The target was uL23, a protein of the large subunit of the bacterial ribosome. The site comprised helical and strand residues together with neighbouring loops, and the binder was a 126-residue nanobody (VHH), numbered sequentially along its chain.

Target sequence: MKDPRDIIIAPHISERSMMDMEEKGWYTFKVALKSNKTEIKSAIEEIFDVAVEKVTTNRMPGKKRRMGHTQGRTPKWKKARVKLAEGDRIEIFEGV

Starting nanobody: EVQLQASGGGLVQAGGSLRLSCAASGRTLRAVIMAWFRQAPGKEREFVTAINTVFGTTSYTDSVKGRFTISRDNAKNTVYLEMNSLKPEDTAVYYCATIYRNTITGSSREEDYNYWGQGTQVTVSS

Predicted starting complex, target first:
Amino acid sequence: MKDPRDIIIAPHISERSMMDMEEKGWYTFKVALKSNKTEIKSAIEEIFDVAVEKVTTNRMPGKKRRMGHTQGRTPKWKKARVKLAEGDRIEIFEGV
Amino acid sequence: EVQLQASGGGLVQAGGSLRLSCAASGRTLRAVIMAWFRQAPGKEREFVTAINTVFGTTSYTDSVKGRFTISRDNAKNTVYLEMNSLKPEDTAVYYCATIYRNTITGSSREEDYNYWGQGTQVTVSS
């Protein structure tokens, strides 16, 4: 079994995703490209000690970028949206 | 629950380097945010740096930026503090700590940390 911390790579934090977290209990993450919904659910539940009701995933294309003197794309990545059970939440602290 | 063990302190001359370790045991996946604080004689304990062990994001207090580097080895459940260009003002007892609960972001406030390791003494001679 992969280390859960290798499956969940980064939070996706934006004004919209912060509102979704506070109001609707949906959390957005960047996850390992080869991960599946079951692995993502288990990783979130284990790391954050929460119950996950639903996971949706999207494969995201890379962004167009200049890389030195050429143009290219940043690597593809997988976006996961995770709905926590009623009463469960993941905390966000002010500051660092 | 989680237990933290800090080590790697010692005596070093100004300009020198040290590497501190904070090894976590117990329910280590729950120690998402790992931080270092330090307390110099006669002063309040202050925030030095933190790392998110899941995402690898880091933060540093201004006085150590560019000189200190926090890193993680999740396979060993250990975070490291590499301290370079040490100054006598860095002399302190260094503590590692964690917020041991479900959080995405860290904090520079000591009251937000609820598990603490024993300190390790760092002494920088001039």

Initially, the nanobody's CDR1 lay against target Pro4, Arg5, Glu46 and Asp49, its CDR2 covered Ile8 to Pro11, and its CDR3 ran along Arg89 to Phe93. Each round changed the best design so far, termed the template. All structures and outcomes were predicted by computation, and none was checked in the laboratory.

## Round 1

The CDR1 change p.Leu29Phe weakened predicted binding, and the starting design remained the template. Leu29 had rested against target Pro4, Arg5 and Glu46. The variant could not be placed reliably on the target, perhaps because a rigid aromatic ring fitted poorly there.

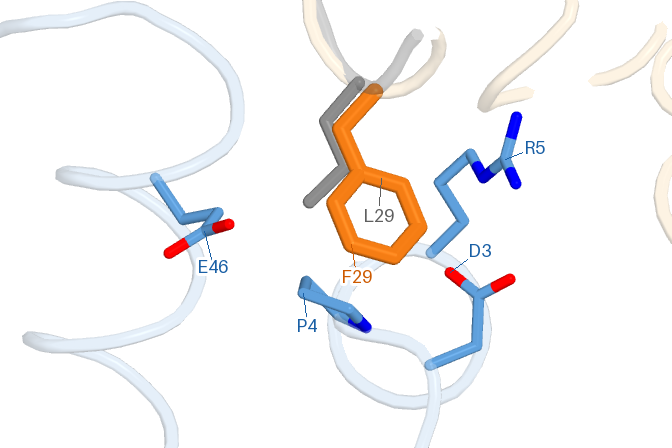
Binder p.Leu29Phe near target Pro4, Arg5 and Glu46, with the old side chain gray, the new one orange and target residues blue. Dashes in these pictures mark polar contacts in a single prediction; a bond that most other predictions lack is treated as absent in the text.

## Round 2

Together, p.Arg27Asn, p.Thr28Gln, p.Leu29Ile and p.Ile104Thr gave stronger predicted binding and became the template. Positions 27 and 28 made little or no contact before or after. Ile29 kept the leucine's contacts and added target Ile47.

In CDR3, Thr104 gave up the isoleucine's packing on target Pro11, Tyr27, Ile90 and Ile92, met Phe48 instead and added a hydrogen bond to the Glu91 backbone. Binder Thr103 also gained a bond to Glu91, although some packing was lost elsewhere. A small hydroxyl-bearing residue may suit this exposed backbone, but no single change could be credited.

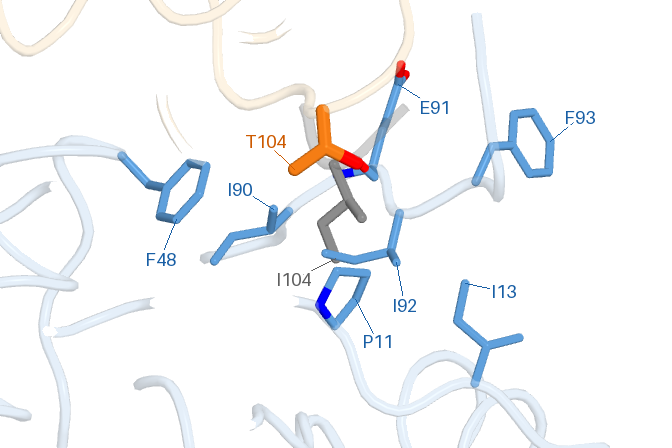
Binder p.Ile104Thr among target Pro11, Phe48 and Ile90 to Phe93.

## Round 3

Predicted binding strengthened with p.Asn102Pro, which was carried forward. Asn102 in CDR3 had hydrogen-bonded to the backbone of target Phe48 and Arg89. Proline instead packed against Phe48, Val50 and Ile90 while preserving the main-chain bond to Glu91. Its nonpolar ring probably suited this hydrophobic patch and may have stiffened the loop. Binder Thr57 also gained a bond to the target Gly95 backbone.

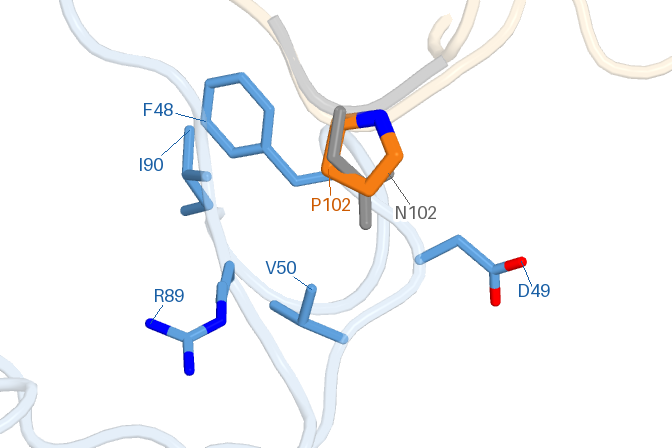
Binder p.Asn102Pro beside target Phe48, Val50, Arg89 and Ile90.

## Round 4

Combining p.Val54Ile with the reversion p.Pro102Asn made predicted binding much weaker, and both were discarded. Ile54 in CDR2 touched target Arg5, Ile8 and Ile47, as valine had. Asn102 recovered its backbone bonds but lacked proline's packing on target Val50 and Ile90. This agreed with round 3, although the larger residue at 54 may also have contributed.

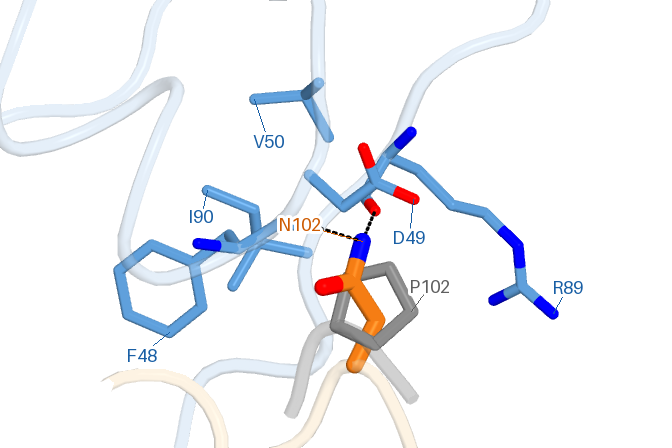
Binder p.Pro102Asn beside target Phe48, Val50, Arg89 and Ile90.

## Round 5

With p.Pro102Trp and p.Thr105Ser, predicted binding was far weaker than the template's. Trp102 lay on target Phe48 and Asp49, losing Val50, Ile90 and the main-chain bond to Glu91. Ser105 only grazed target Phe93, whereas threonine had packed on Glu91 and Phe93. Binder Arg101 also lost its salt bridge to Glu91, suggesting that CDR3 had shifted, possibly to accommodate the bulky indole.

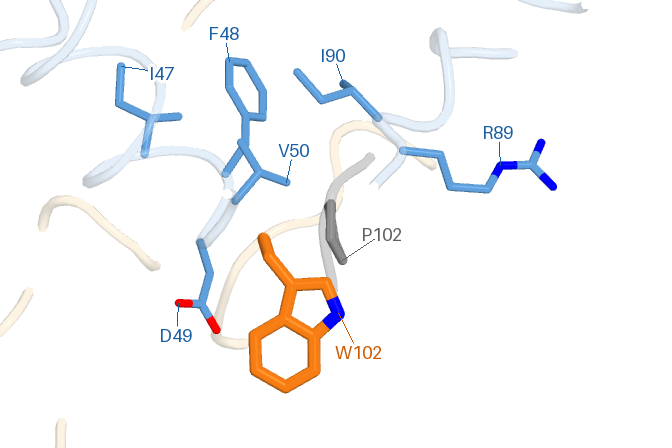
Binder p.Pro102Trp near target Ile47 to Val50, Arg89 and Ile90.

## Round 6

On its own, p.Thr105Tyr led to weaker predicted binding and was not retained. Tyrosine kept the contact with target Phe93 but lost Glu91, and binder Thr104 lost a hydrogen bond to the Phe93 backbone. In this loop, the ring apparently disturbed existing contacts without adding any.

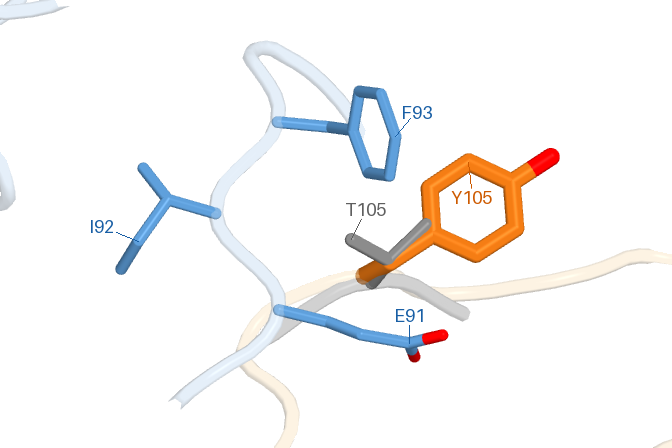
Binder p.Thr105Tyr alongside target Glu91, Ile92 and Phe93.

## Round 7

The CDR1 pair p.Ile29Arg and p.Arg30Asn sharply weakened predicted binding, leaving the template unchanged. No dependable complex was obtained. Ile29 had packed beside target Arg5, where another positive charge might be repelled. Arg30 had bonded to the target Glu46 backbone and formed a salt bridge with Asp49, which neutral asparagine could not supply.

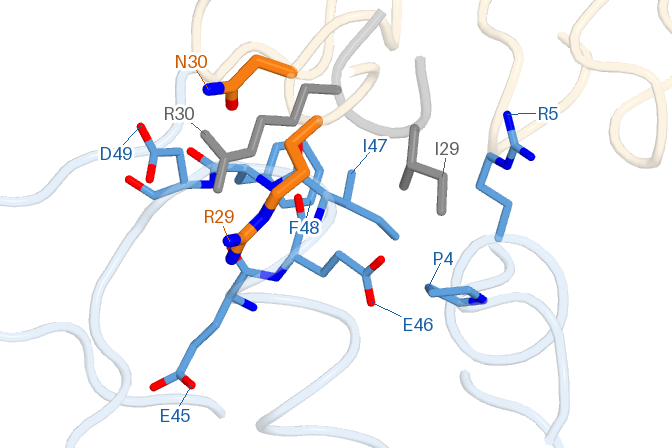
Binder p.Ile29Arg and p.Arg30Asn, overlaid on the template's pose, near target Pro4, Arg5 and Glu45 to Asp49.

## Round 8

After the reversion p.Asn27Arg, predicted binding was weaker, so Asn27 stayed. Neither residue contacted the target consistently, and the distant bond from binder Thr57 to target Gly95 disappeared. The contacts offered no clear explanation; an indirect effect on CDR1 was possible.

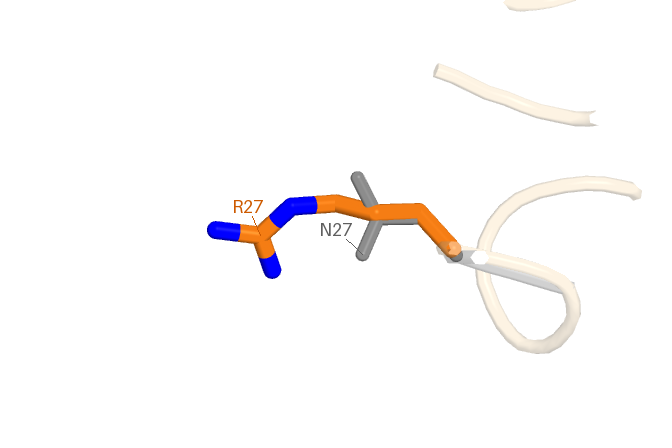
Binder p.Asn27Arg, with no target residue near enough to be drawn.

## Round 9

Pairing p.Thr105Tyr with p.Gly106Ile produced stronger predicted binding and a new template. Tyr105 now packed along target Glu91, Phe93 and Glu94 and hydrogen-bonded to Glu94. Binder Thr103 and Thr104 gained bonds to the backbone of target Glu91 and Ile92, respectively, while some contacts with Phe93, Gly95 and Val96 were lost.

Gly106 had brushed target Val96, and Ile106 made no lasting contact, yet it was the only difference from round 6. Replacing the flexible glycine may have shaped the loop so that tyrosine could settle.

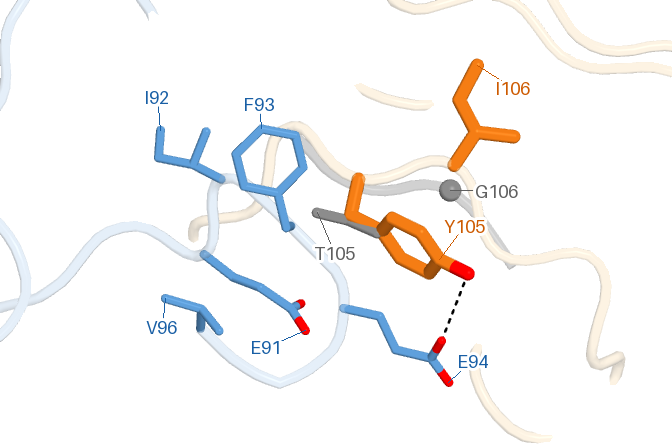
Binder p.Thr105Tyr and p.Gly106Ile near target Glu91 to Glu94 and Val96.

## Round 10

The set p.Thr53Leu, p.Pro102Asn, p.Thr104Ile and p.Tyr105Ser left predicted binding much weaker and was rejected. Position 53 remained marginal to the interface. Asn102 lost target Phe48, and Ser105 retained only Phe93. Ile104 reached target Pro11 but lacked threonine's hydrogen bonds to Glu91 and Ile92. The extra packing seemingly could not offset these losses, although individual effects were unresolved.

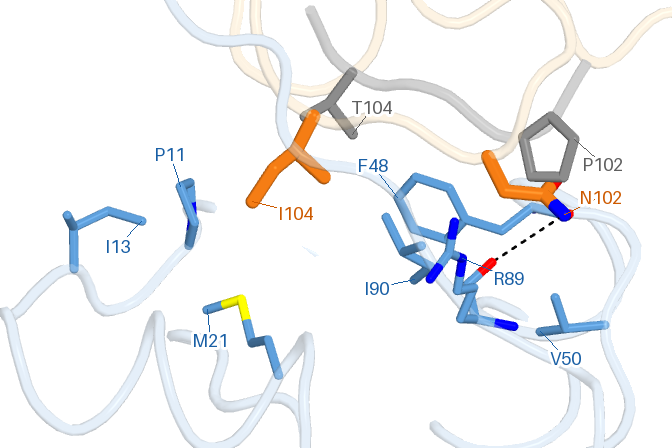
Binder p.Thr104Ile and p.Pro102Asn near target Pro11, Phe48, Arg89 and Ile90.

## Round 11

When p.Val54Ile, p.Arg101Asn, p.Thr103Ile and p.Tyr105Phe were combined, predicted binding became far weaker, and the template stood. Ile54 and Phe105 preserved their predecessors' packing. However, Asn101 lost the salt bridge to target Glu91, Ile103 lost the hydrogen bonds to that residue, and Phe105 had no hydroxyl for Glu94. Removing polar partners from this acidic stretch was a plausible cause.

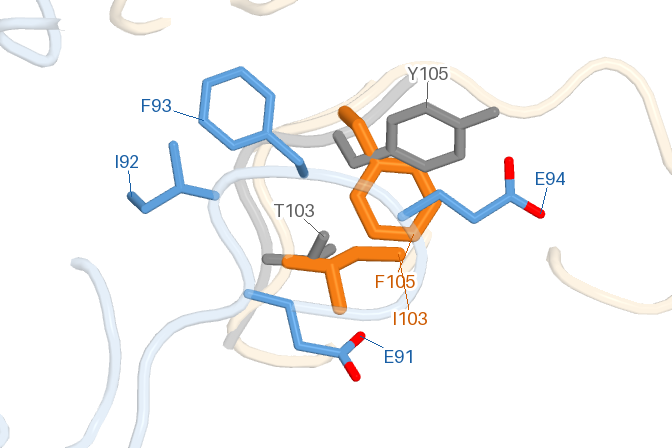
Binder p.Tyr105Phe and p.Thr103Ile alongside target Glu91 to Glu94.

## Round 12

A variant carrying p.Gln28Asp, p.Val54Gln, p.Phe55Val and p.Arg101Tyr showed much weaker predicted binding and was dropped. Its position on the target was uncertain. Gln28 had been peripheral, but Val54 had packed on target Arg5, Ile8 and Ile47, and Phe55 on Ile9, Ala10, Pro11 and Phe29. A polar residue and a smaller one would probably cover this surface poorly, and Tyr101 lacked the charge to pair with target Glu91.

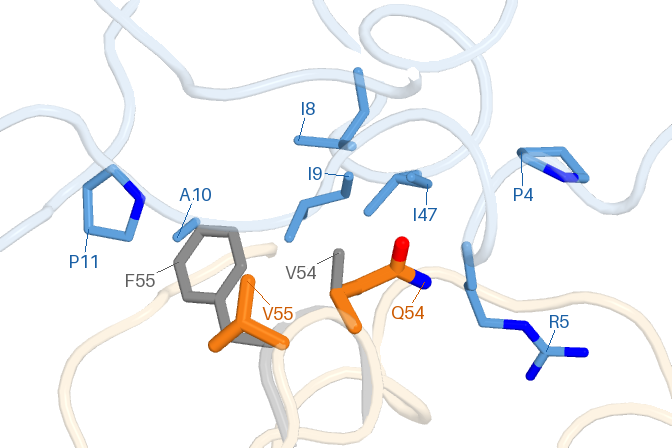
Binder p.Phe55Val and p.Val54Gln, overlaid on the template's pose, near target Arg5, Ile8 to Pro11 and Ile47.

## Round 13

Introducing p.Thr104Tyr and p.Tyr105His greatly weakened predicted binding; neither was kept. Tyr104 packed on target Phe48 and Ile90 but lost the bonds to the Glu91 and Ile92 backbone, while His105 touched only Glu94. Binder Pro102 lost its packing on the same Phe48 and Ile90, suggesting that the new ring had displaced it. The salt bridge from binder Arg101 also broke.

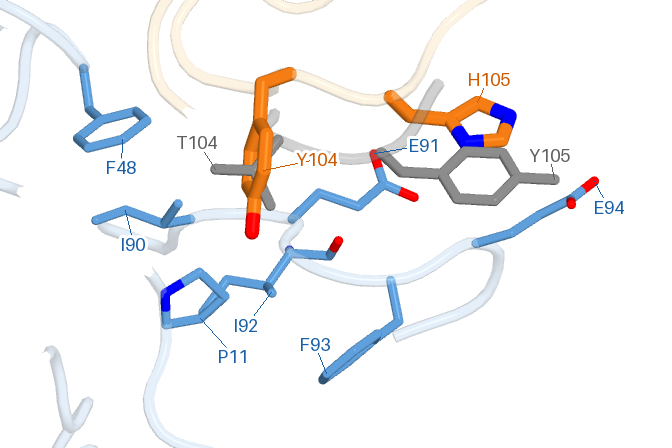
Binder p.Thr104Tyr and p.Tyr105His near target Phe48 and Ile90 to Glu94.

## Round 14

The changes p.Arg30Ser and p.Phe55Asn resulted in far weaker predicted binding and were set aside. No trustworthy binding mode emerged. These small polar residues removed both the charge facing target Asp49 and the ring covering Ile9 to Pro11, and either loss might have been responsible.

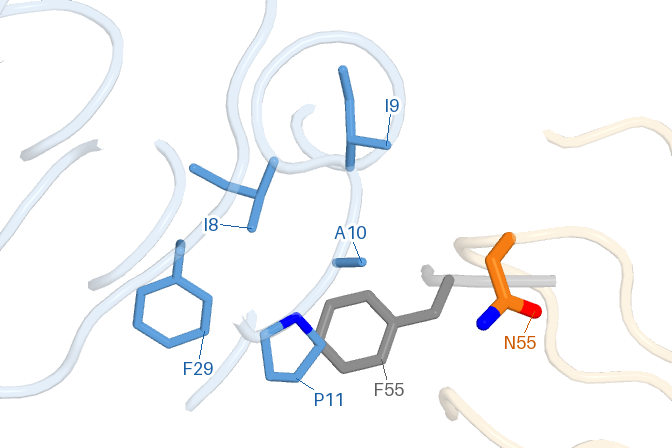
Binder p.Phe55Asn beside target Ile8 to Pro11 and Phe29.

## Round 15

With p.Arg30Thr, p.Val32Phe, p.Thr53Val and p.Arg101Lys, predicted binding was again much weaker, and the template was retained. The complex could not be modelled with confidence. Thr30 could not form the salt bridge to target Asp49, and Phe32 added bulk where valine had skimmed Ile47 and Phe48. The changes at 53 and 101 were chemically milder, but their effects could not be separated.

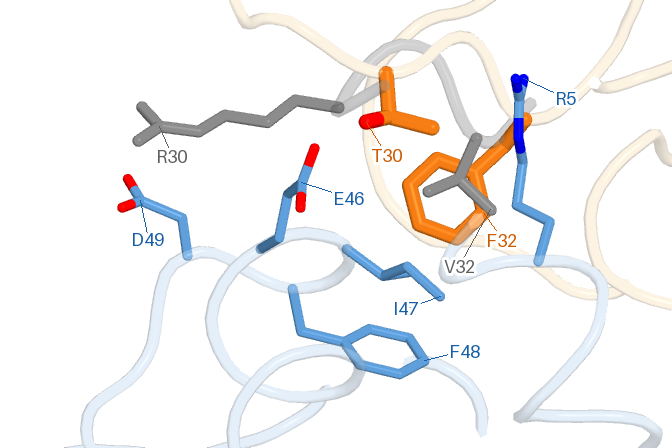
Binder p.Arg30Thr and p.Val32Phe near target Arg5 and Glu46 to Asp49.

## Round 16

The single change p.Tyr105Trp left predicted binding essentially unchanged, and tyrosine was kept. Tryptophan still packed on target Phe93 and Glu94, but without the Glu91 contact or the hydrogen bond to Glu94. That bond therefore appeared dispensable, perhaps because the broader ring compensated.

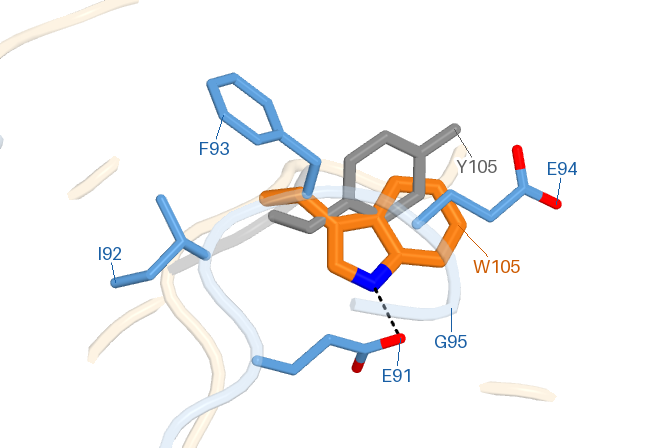
Binder p.Tyr105Trp alongside target Glu91 to Gly95.

## Round 17

For p.Phe55Tyr, predicted binding was weaker, and the change was not adopted. Tyrosine remained on target Ile9, Ala10 and Pro11 but lost target Phe29. The added hydroxyl may have kept the ring from seating fully in this nonpolar patch.

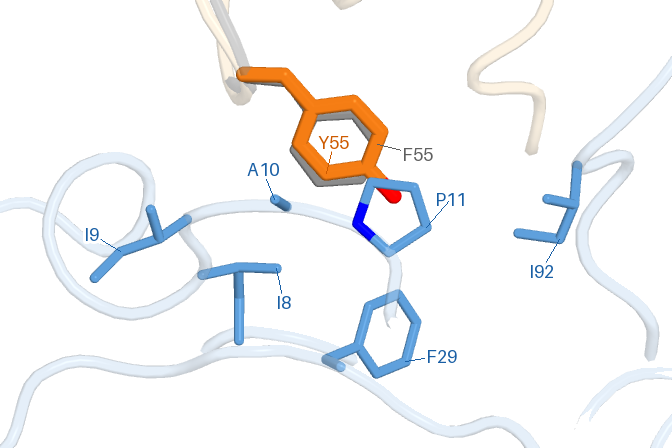
Binder p.Phe55Tyr beside target Ile8 to Pro11, Phe29 and Ile92.

## Round 18

Together, p.Ile29Leu and p.Phe55Leu made predicted binding far weaker, so the template stayed. No reliable placement was found, although both changes preserved hydrophobicity. Leu29 had been compatible with the starting complex, which cast suspicion on losing the ring that covered target Ile9 to Pro11 and Phe29. Neither change was tested alone in this template.

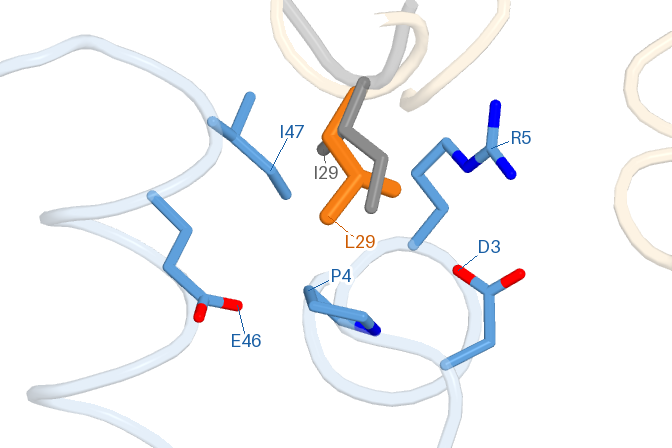
Binder p.Ile29Leu near target Pro4, Arg5, Glu46 and Ile47.

## Final design and target preferences

The best design was the template from round 9, with a confidently modelled interface and much stronger predicted binding than the start. It carried p.Arg27Asn, p.Thr28Gln, p.Leu29Ile, p.Asn102Pro, p.Ile104Thr, p.Thr105Tyr and p.Gly106Ile.

Final nanobody: EVQLQASGGGLVQAGGSLRLSCAASGNQIRAVIMAWFRQAPGKEREFVTAINTVFGTTSYTDSVKGRFTISRDNAKNTVYLEMNSLKPEDTAVYYCATIYRPTTYISSREEDYNYWGQGTQVTVSS

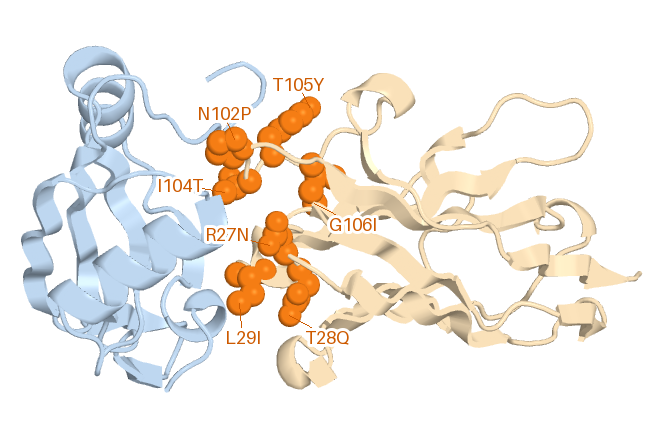
The final complex, with the target pale blue, the binder pale orange and side chains differing from the start as orange spheres.

The predictions favored closely fitting nonpolar side chains at several binder positions: Ile29 against target Pro4, Arg5, Glu46 and Ile47; Val54 against Arg5, Ile8 and Ile47; Phe55 against Ile9 to Pro11 and Phe29; and Pro102 against Phe48 and Ile90. Framework Asn74 and Asn77 bonded to target Arg5 but were never varied.

Opposite the target's acidic residues, the favored designs kept Arg30 for Asp49 and Arg101 for Glu91, with Thr103 and Thr104 hydrogen-bonding along Glu91 and Ile92. Evidence for these positions came only from combined changes. Tyrosine or tryptophan suited position 105, over target Phe93 and Glu94, when Ile106 was present.

The predictions disfavored Phe29, Tyr55, Asn102 and Arg27 in the binder, and Tyr105 beside Gly106. Less directly, they argued against large rings at 102 or 104, smaller residues at 55, and removal of the charges and hydroxyls facing target Asp49 and Glu91.